Interviewer: The surface this nanobody covers, on a toxin from Actinomycetes, spans helices, strands and the loops between them.

The target sequence is: MDRIEREILIEAPIARVWTLVTRPGWWIGDGDPSVHTFTEKDGHVVVHDPKYGDFPIHPAGSDEPRYVAYRSPWAGASTLVEFFLSESGAGTLLRVVESGFDSLELSDTERGEAVDGNTKGWEAQMAHAKRLTE

The starting binder is: QVQLQESGGGSVQAGGSLRLSCVASGSTLRIIVTDWYRQAPGKQRELVAGINSNGNTRYGDFVKGRFTISRDNAKNTVYLQMDSLKPEDTAVYYCAAIRLEGSPGYYTYWGHGTQVTVSS

The predicted pose of the binder on its target:
Amino acid sequence: MDRIEREILIEAPIARVWTLVTRPGWWIGDGDPSVHTFTEKDGHVVVHDPKYGDFPIHPAGSDEPRYVAYRSPWAGASTLVEFFLSESGAGTLLRVVESGFDSLELSDTERGEAVDGNTKGWEAQMAHAKRLTE
Amino acid sequence: QVQLQESGGGSVQAGGSLRLSCVASGSTLRIIVTDWYRQAPGKQRELVAGINSNGNTRYGDFVKGRFTISRDNAKNTVYLQMDSLKPEDTAVYYCAAIRLEGSPGYYTYWGHGTQVTVSS
């Protein structure tokens, strides 16, 4: 089963981390989501990144302040991106799970590259989340 | 994998023009951003221009309308037209391409660079 899971300890209160992760598409780009603008559609948001282009992001559930999920776009399809938050001392444990790579119309090789690439991508974006919230 | 080859550099007098080309080969279908950067001796690499898959363009502040980025998808080529060149534009110019399948998984590929020299 093709699934990505990463976590990071953030030395900030859960409410502060929650504010970041409820920003649609906060993980898109080079670690500064303040450059994003948004177009609201019925049922979703299109995130506009001046460098990387447009990403239709669909909410996929939430349970504040512990969980929020989105469907993240791929060419003609999507994966499920889930963020889990829990208190860890005075800080927050943030965990990301991306799943549904098996449903993409990709060859086994392409799917492996996508999983490998997004694994490295989540490592970087989780480090950005830590820097943005601490 | 993506390979990038820059060409079109050279020497020109101030006020002149050059057109740089960046030809991409390999797994080019999912390139979503192509940028030109430059680096002069003793300076940090800086963005000159970029174009994304939507056709949106961006330019470094110093460009001030003198350069134009464009793309020919049939040739897998991105161009930088540089007009009204100044001696301070002297640098090595690098092509960079970003391949993205989905977010946040992207990978940046760099060309080897092409020298631009502008004489006063």
């Amino acid at each position: 089963m093709d699934r990505i899971e990463r976590e990071i300890l953030i030395e900030a209160p859960i409410a502060r981390v929650w504010t970041l992760v409820t920003r649609p598409g906060w993980w898109i780009g080079d670690g500064d989501p303040s450059v994003h603008t948004f177009t609201e559609k019925d049922g979703h948001v299109v995130v506009h990144d001046p460098k990387y282009g447009d990403f239709p992001i669909h909410p996929a559930g939430s349970d504040e302040p512990r969980y929020v999920a989105y469907r993240s776009p791929w060419a003609g399809a999507s994966t499920l991106v889930e963020f889990f938050l829990s208190e860890s001392g005075a800080g927050t444990l943030l965990r990301v799970v991306e799943s549904g790579f098996d449903s993409l119309e990709l060859s086994d090789t392409e799917r492996g590259e996508a999983v490998d690439g997004n694994t490295k991508g989540w490592e970087a974006q989780m480090a950005h989340a830590k820097r943005l919230t601490e | 994998q993506v390979q990038l080859q820059e060409s079109g550099g050279g020497s020109v007098q101030a006020g002149g023009s050059l057109r740089l080309s960046c030809v991409a080969s390999g797994s080019t279908l999912r390139i979503i951003v192509t940028d030109w950067y430059r680096q002069a001796p003793g300076k940090q690499r800086e963005l000159v221009a970029g174009i994304n898959s939507n056709g949106n363009t961006r330019y470094g502040d110093f460009v001030k309308g003198r350069f134009t980025i464009s793309r020919d998808n049939a040739k897998n080529t991105v161009y930088l037209q540089m007009d009204s060149l100044k001696p301070e534009d002297t640098a090595v110019y690098y092509c960079a391409a970003i391949r993205l399948e989905g977010s946040p998984g992207y990978y940046t590929y760099w060309g080897h660079g092409t020298q631009v020299t502008v004489s006063s």

How do they meet?

Designer: Binder I32, V33, I98 and Y106 gather around target Y52, while the CDR3 loop reaches target W27, W74 and the helix carrying N118. Numbering is sequential along each chain, not an antibody scheme. All structures and effects on binding here are computed, not measured.

Interviewer: With R30->L, V33->I and R99->N, would the binder hold on more firmly?

Designer: No, less firmly, by prediction. Originally, binder V33 rests against target K51 and Y52, and binder R99 pairs with target E113. Losing that salt bridge may matter, but the mutant has no reliable pose, and the mutations cannot be separated.

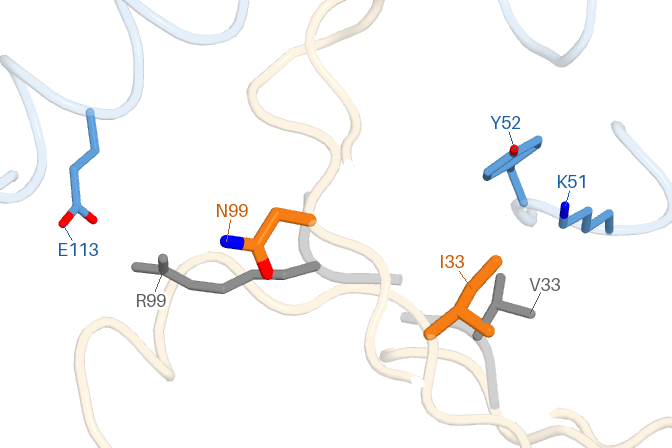
V33->I and R99->N near target K51, Y52 and E113, with old side chains gray, new ones orange and target residues blue. In every panel, a dashed line is a polar contact in that particular model; some don't hold up in repeat predictions, and the text doesn't count them.

Interviewer: Are N52->D, G102->S and S103->H likely to strengthen binding?

Designer: No, they are predicted to weaken it. Binder S103 hydrogen-bonds to target W27 and S72, where histidine may be too bulky. The mutant's placement is uncertain, so that remains a guess.

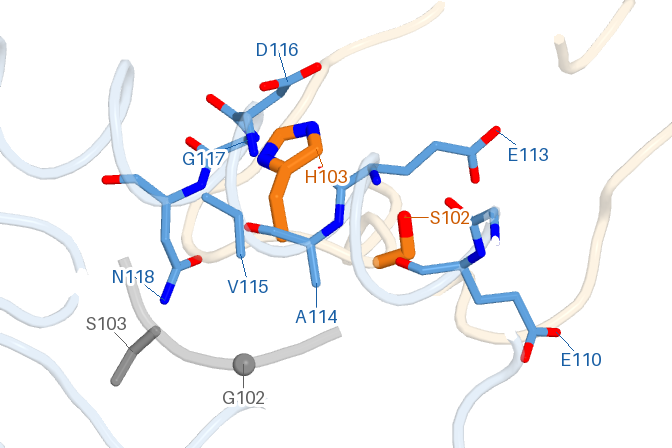
S103->H and G102->S, overlaid on the earlier pose, with target E113, A114 and N118.

Interviewer: After V33->G, N54->I and R99->E, does it attach better?

Designer: No, less well in the prediction, with no dependable pose. Glycine removes the side chain lying against target K51 and Y52, and glutamate could repel target E113.

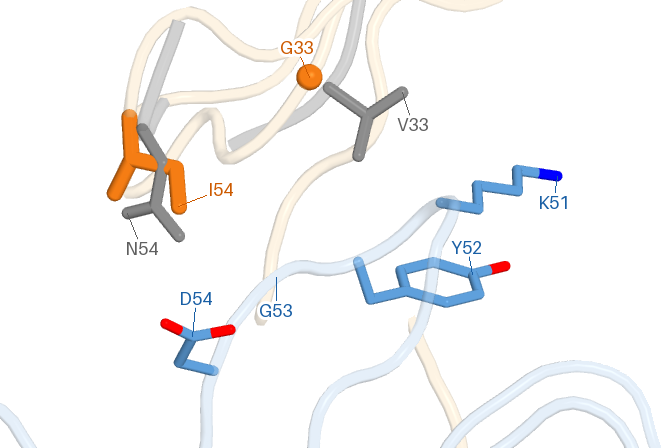
N54->I and V33->G, overlaid on the earlier pose, with target K51 through D54.

Interviewer: Is L100->N enhancing, neutral or detrimental for affinity?

Designer: Enhancing, as computed, so this becomes the best design so far. The CDR3 leucine leans on target F55, whereas asparagine finds no lasting partner. The contacts do not explain the gain.

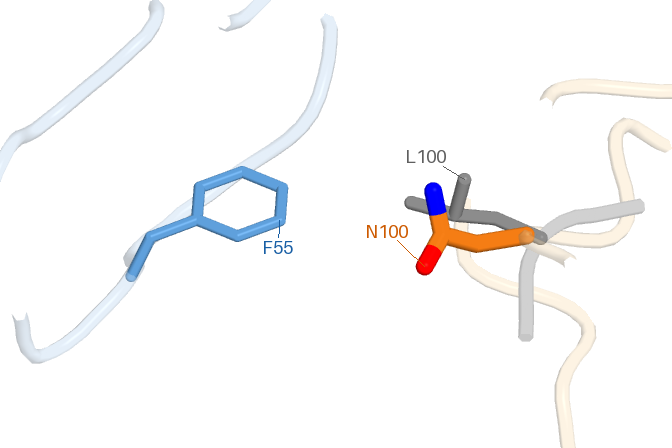
L100->N beside target F55.

Interviewer: How does N54->K affect affinity?

Designer: Predicted affinity decreases. In CDR2, asparagine hydrogen-bonds to target D54, and lysine forms a salt bridge instead. That looks attractive, but may not repay the cost of immobilizing and partly desolvating a long, charged side chain.

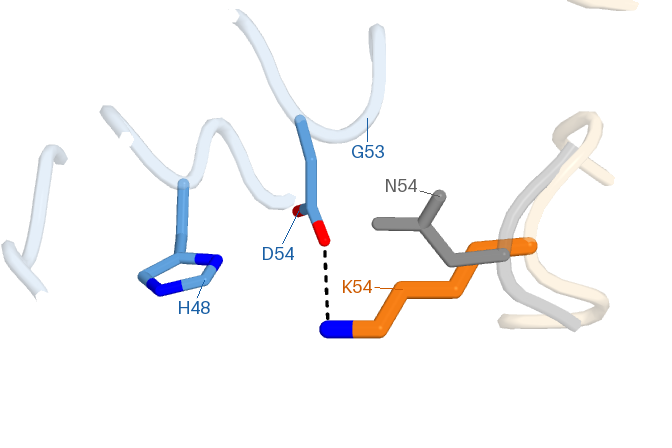
N54->K with target H48, G53 and D54.

Interviewer: Would V33->Y, R58->W and Y106->E give a firmer hold?

Designer: No, a far looser one is predicted, without a trustworthy pose. Binder Y106 lies against target Y52 and hydrogen-bonds to the target G29 backbone. Glutamate lacks its ring, while the new aromatics may crowd target K51.

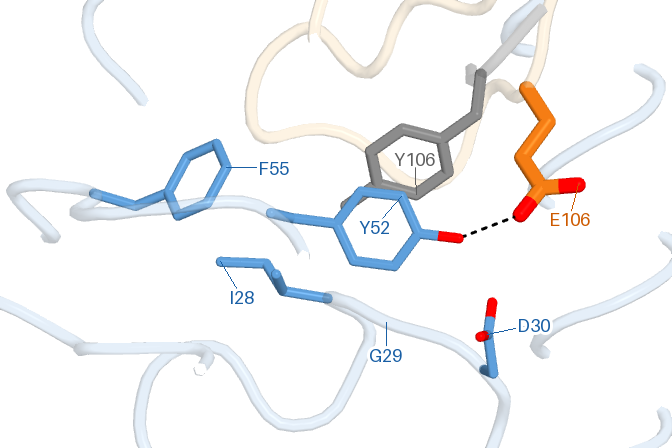
Y106->E with target G29, D30 and Y52.

Interviewer: Is S103->P likely to strengthen binding?

Designer: Yes, that is the prediction, and it is kept. Serine's hydrogen bond to target W27 gives way to packing against target I28, F55 and P73, plus a backbone hydrogen bond to target N118. Proline plausibly suits this nonpolar patch and stiffens CDR3.

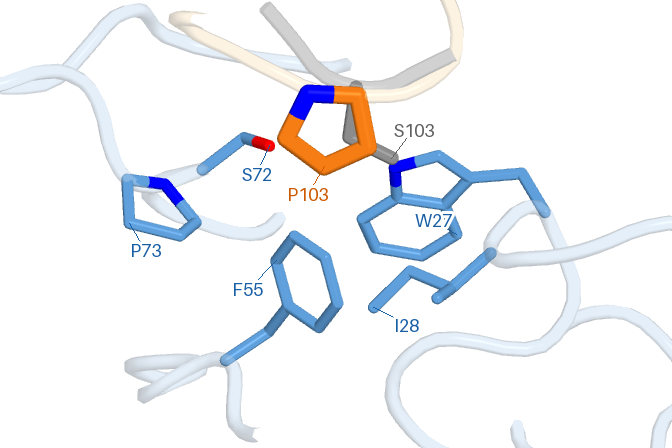
S103->P among target W27, I28, F55, S72 and P73.

Interviewer: Does the binder attach better after I32->L?

Designer: No, it is predicted to attach far less well. This CDR1 isoleucine sits against target Y52, and the mutant cannot be placed reliably. Leucine is the same size, so the position of the branch probably matters.

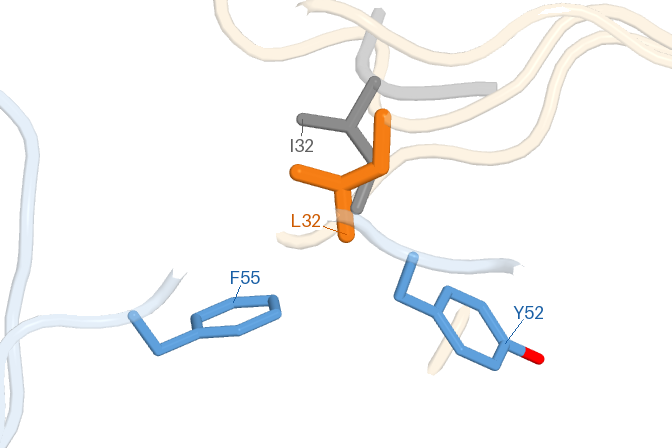
I32->L, overlaid on the earlier pose, with target Y52 and F55.

Interviewer: How would you classify R58->A?

Designer: Detrimental to predicted affinity. Binder R58, in CDR2, presses against target K51 despite their shared positive charge. Alanine loses that contact. Although binder N52 gains hydrogen bonds to the target backbone, the lost packing seems to count for more.

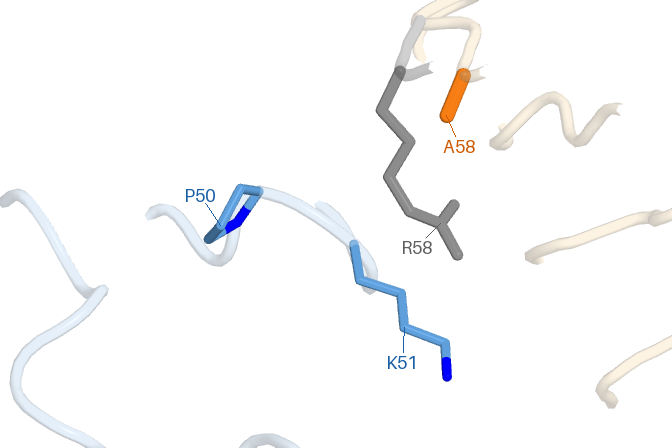
R58->A beside target P50 and K51.

Interviewer: What do P103->R, G105->L and Y106->E do to affinity?

Designer: Computed affinity falls sharply, and no convincing pose emerges. All three replace CDR3 contact residues: proline in the nonpolar patch, glycine bonded through its backbone to target N118, and tyrosine against target Y52. Any could be responsible.

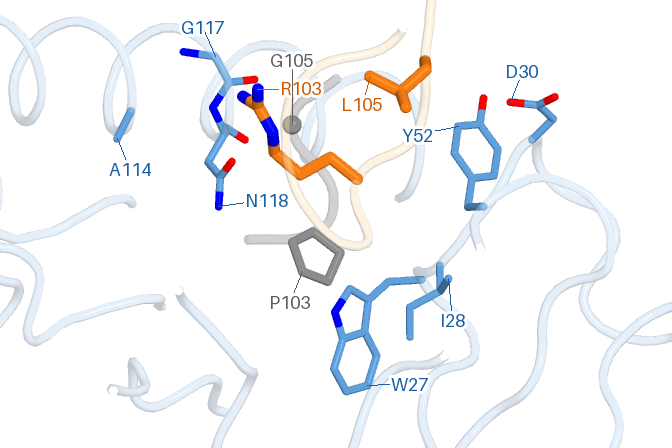
P103->R and G105->L, overlaid on the earlier pose, with target W27, I28 and N118.

Interviewer: With R58->E, would it hold more firmly?

Designer: No, much less firmly, as modelled. Glutamate only grazes target K51 despite the opposite charge, and contacts with target P73, W74 and A75 disappear elsewhere. Arginine's reach appears more useful here than charge complementarity.

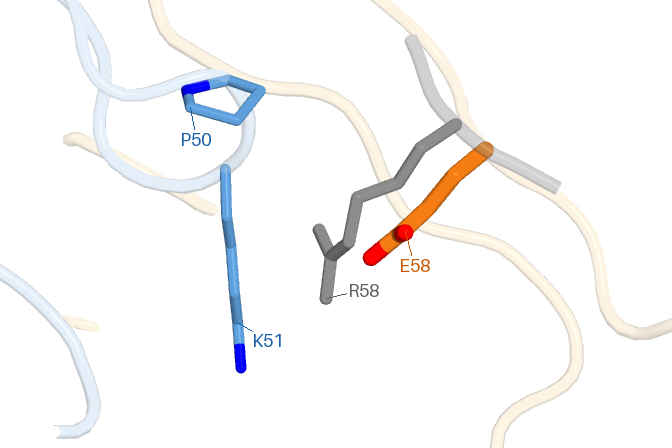
R58->E beside target P50 and K51.

Interviewer: Are N52->E, E101->I and G105->T likely to strengthen binding?

Designer: No, a large weakening is predicted, and the pose is unresolved. Beforehand, binder E101 rests on target W74, and binder G105 bonds to target N118. Threonine might obstruct that close backbone approach, but its effect is not isolated.

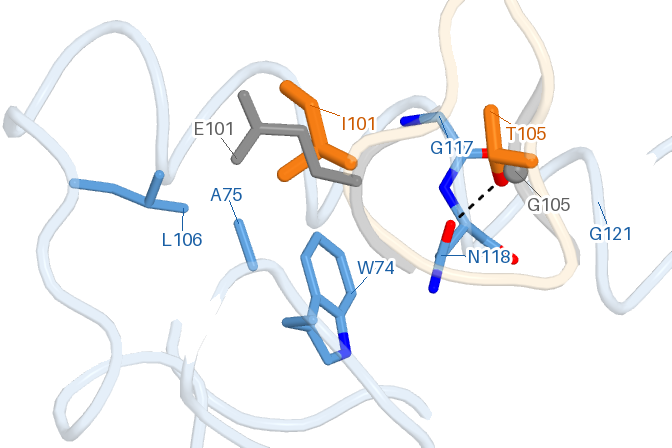
E101->I and G105->T with target W74, G117 and N118.

Interviewer: After N56->D, is attachment better?

Designer: Yes, it is predicted to improve, making this the best design so far. Asparagine has no stable contact, while aspartate brushes target H48 and P50. Binder N52 also gains hydrogen bonds to the backbone of target P50 and K51, suggesting that CDR2 seats better.

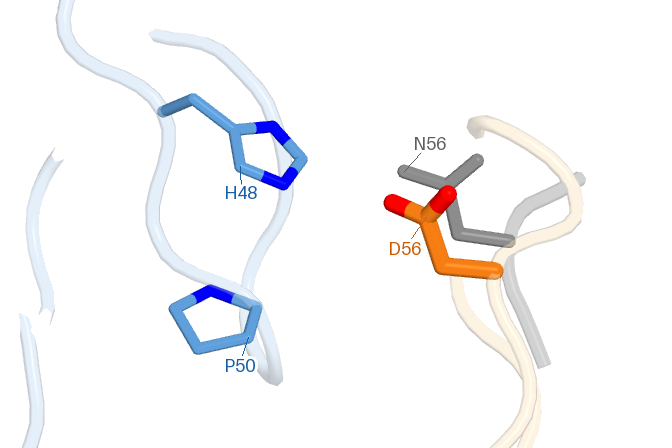
N56->D near target H48 and P50.

Interviewer: And D56->S: enhancing, neutral or detrimental?

Designer: Strongly detrimental, by prediction. The light contacts vanish, as does binder N52's bond to the target K51 backbone. This supports the idea that aspartate helps position its neighbors.

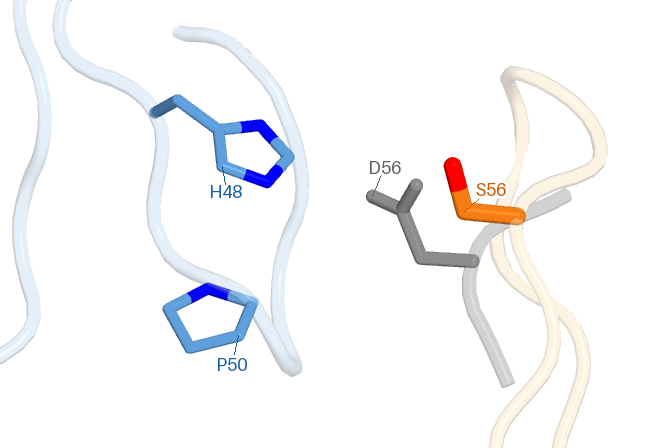
D56->S near target H48 and P50.

Interviewer: What is the effect of G102->S on affinity?

Designer: Modelled affinity decreases. Serine hydrogen-bonds to target S72 and touches target W74, but glycine's backbone bond to target N118 is lost. Glycine may allow a loop shape worth more than the added contacts.

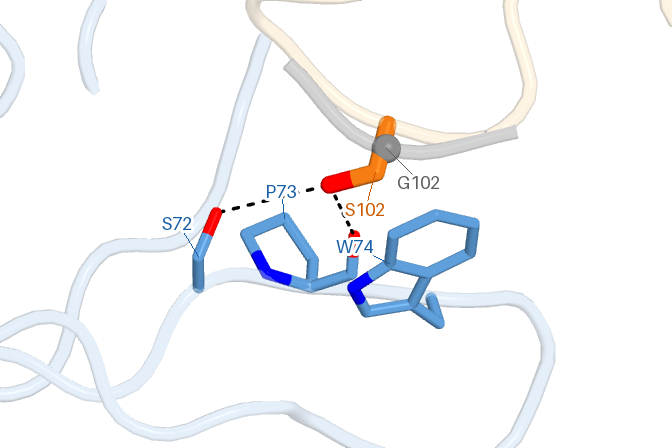
G102->S with target S72, P73 and W74.

Interviewer: Would L29->S, R30->G and E101->V tighten the hold?

Designer: Yes, a firmer hold is predicted, and all three are kept. Position 101 trades glutamate's contact with target W74 for valine packing against target A114 and a backbone bond to target N118. Binder G102 gives up its own bond there, and binder P103 leaves target I28 while gaining target W27, W74 and V81. Neither new CDR1 residue steadily touches the target, but valine cannot be given sole credit.

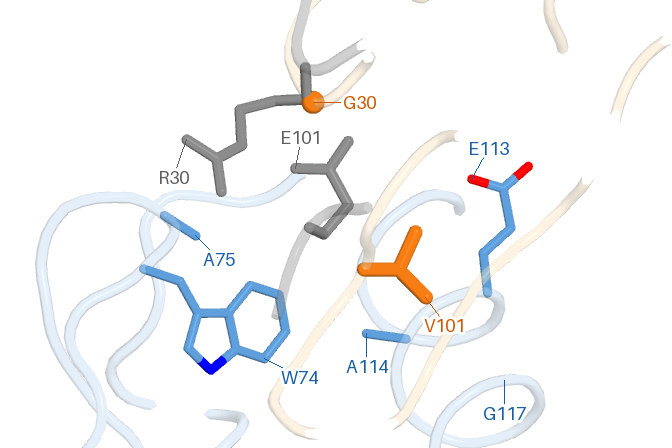
E101->V and R30->G with target W74, A75 and A114.

Interviewer: Which design is best overall?

Designer: That last mutant, predicted to bind far better than the start. It carries L29->S, R30->G, N56->D, L100->N, E101->V and S103->P.

Its sequence is: QVQLQESGGGSVQAGGSLRLSCVASGSTSGIIVTDWYRQAPGKQRELVAGINSNGDTRYGDFVKGRFTISRDNAKNTVYLQMDSLKPEDTAVYYCAAIRNVGPPGYYTYWGHGTQVTVSS

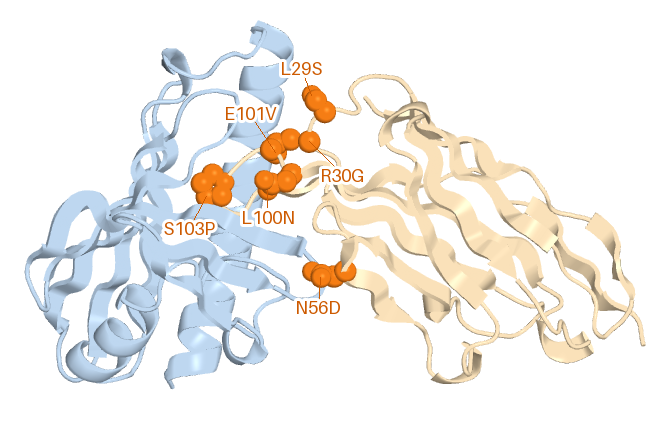
The final complex, with the target pale blue, the binder pale orange and side chains that differ from the start as orange spheres.

Interviewer: What does this target want from a binder?

Designer: The predictions favor a nonpolar cluster around target Y52, made of binder I32, V33, I98 and Y106. Beside it, they favor binder R58's long side chain against target K51, with binder N52 bonding to the target backbone and an aspartate at binder position 56.

In CDR3, they favor asparagine over leucine at 100, glycine at 102, and proline at 103 against target W27 and W74. Along the target helix, binder P104 meets target W122, binder V101 and G105 offer their backbones to target N118, and binder R99 and Y107 engage target E113 through charge and aromatic packing, respectively.

They disfavor leucine at binder position 32, lysine at 54, serine at 56 or 102, and alanine or glutamate at 58. Combinations placing bulky or charged residues at 103 and 105, or glutamate at 106, also fare poorly, though the individual effects there are unknown.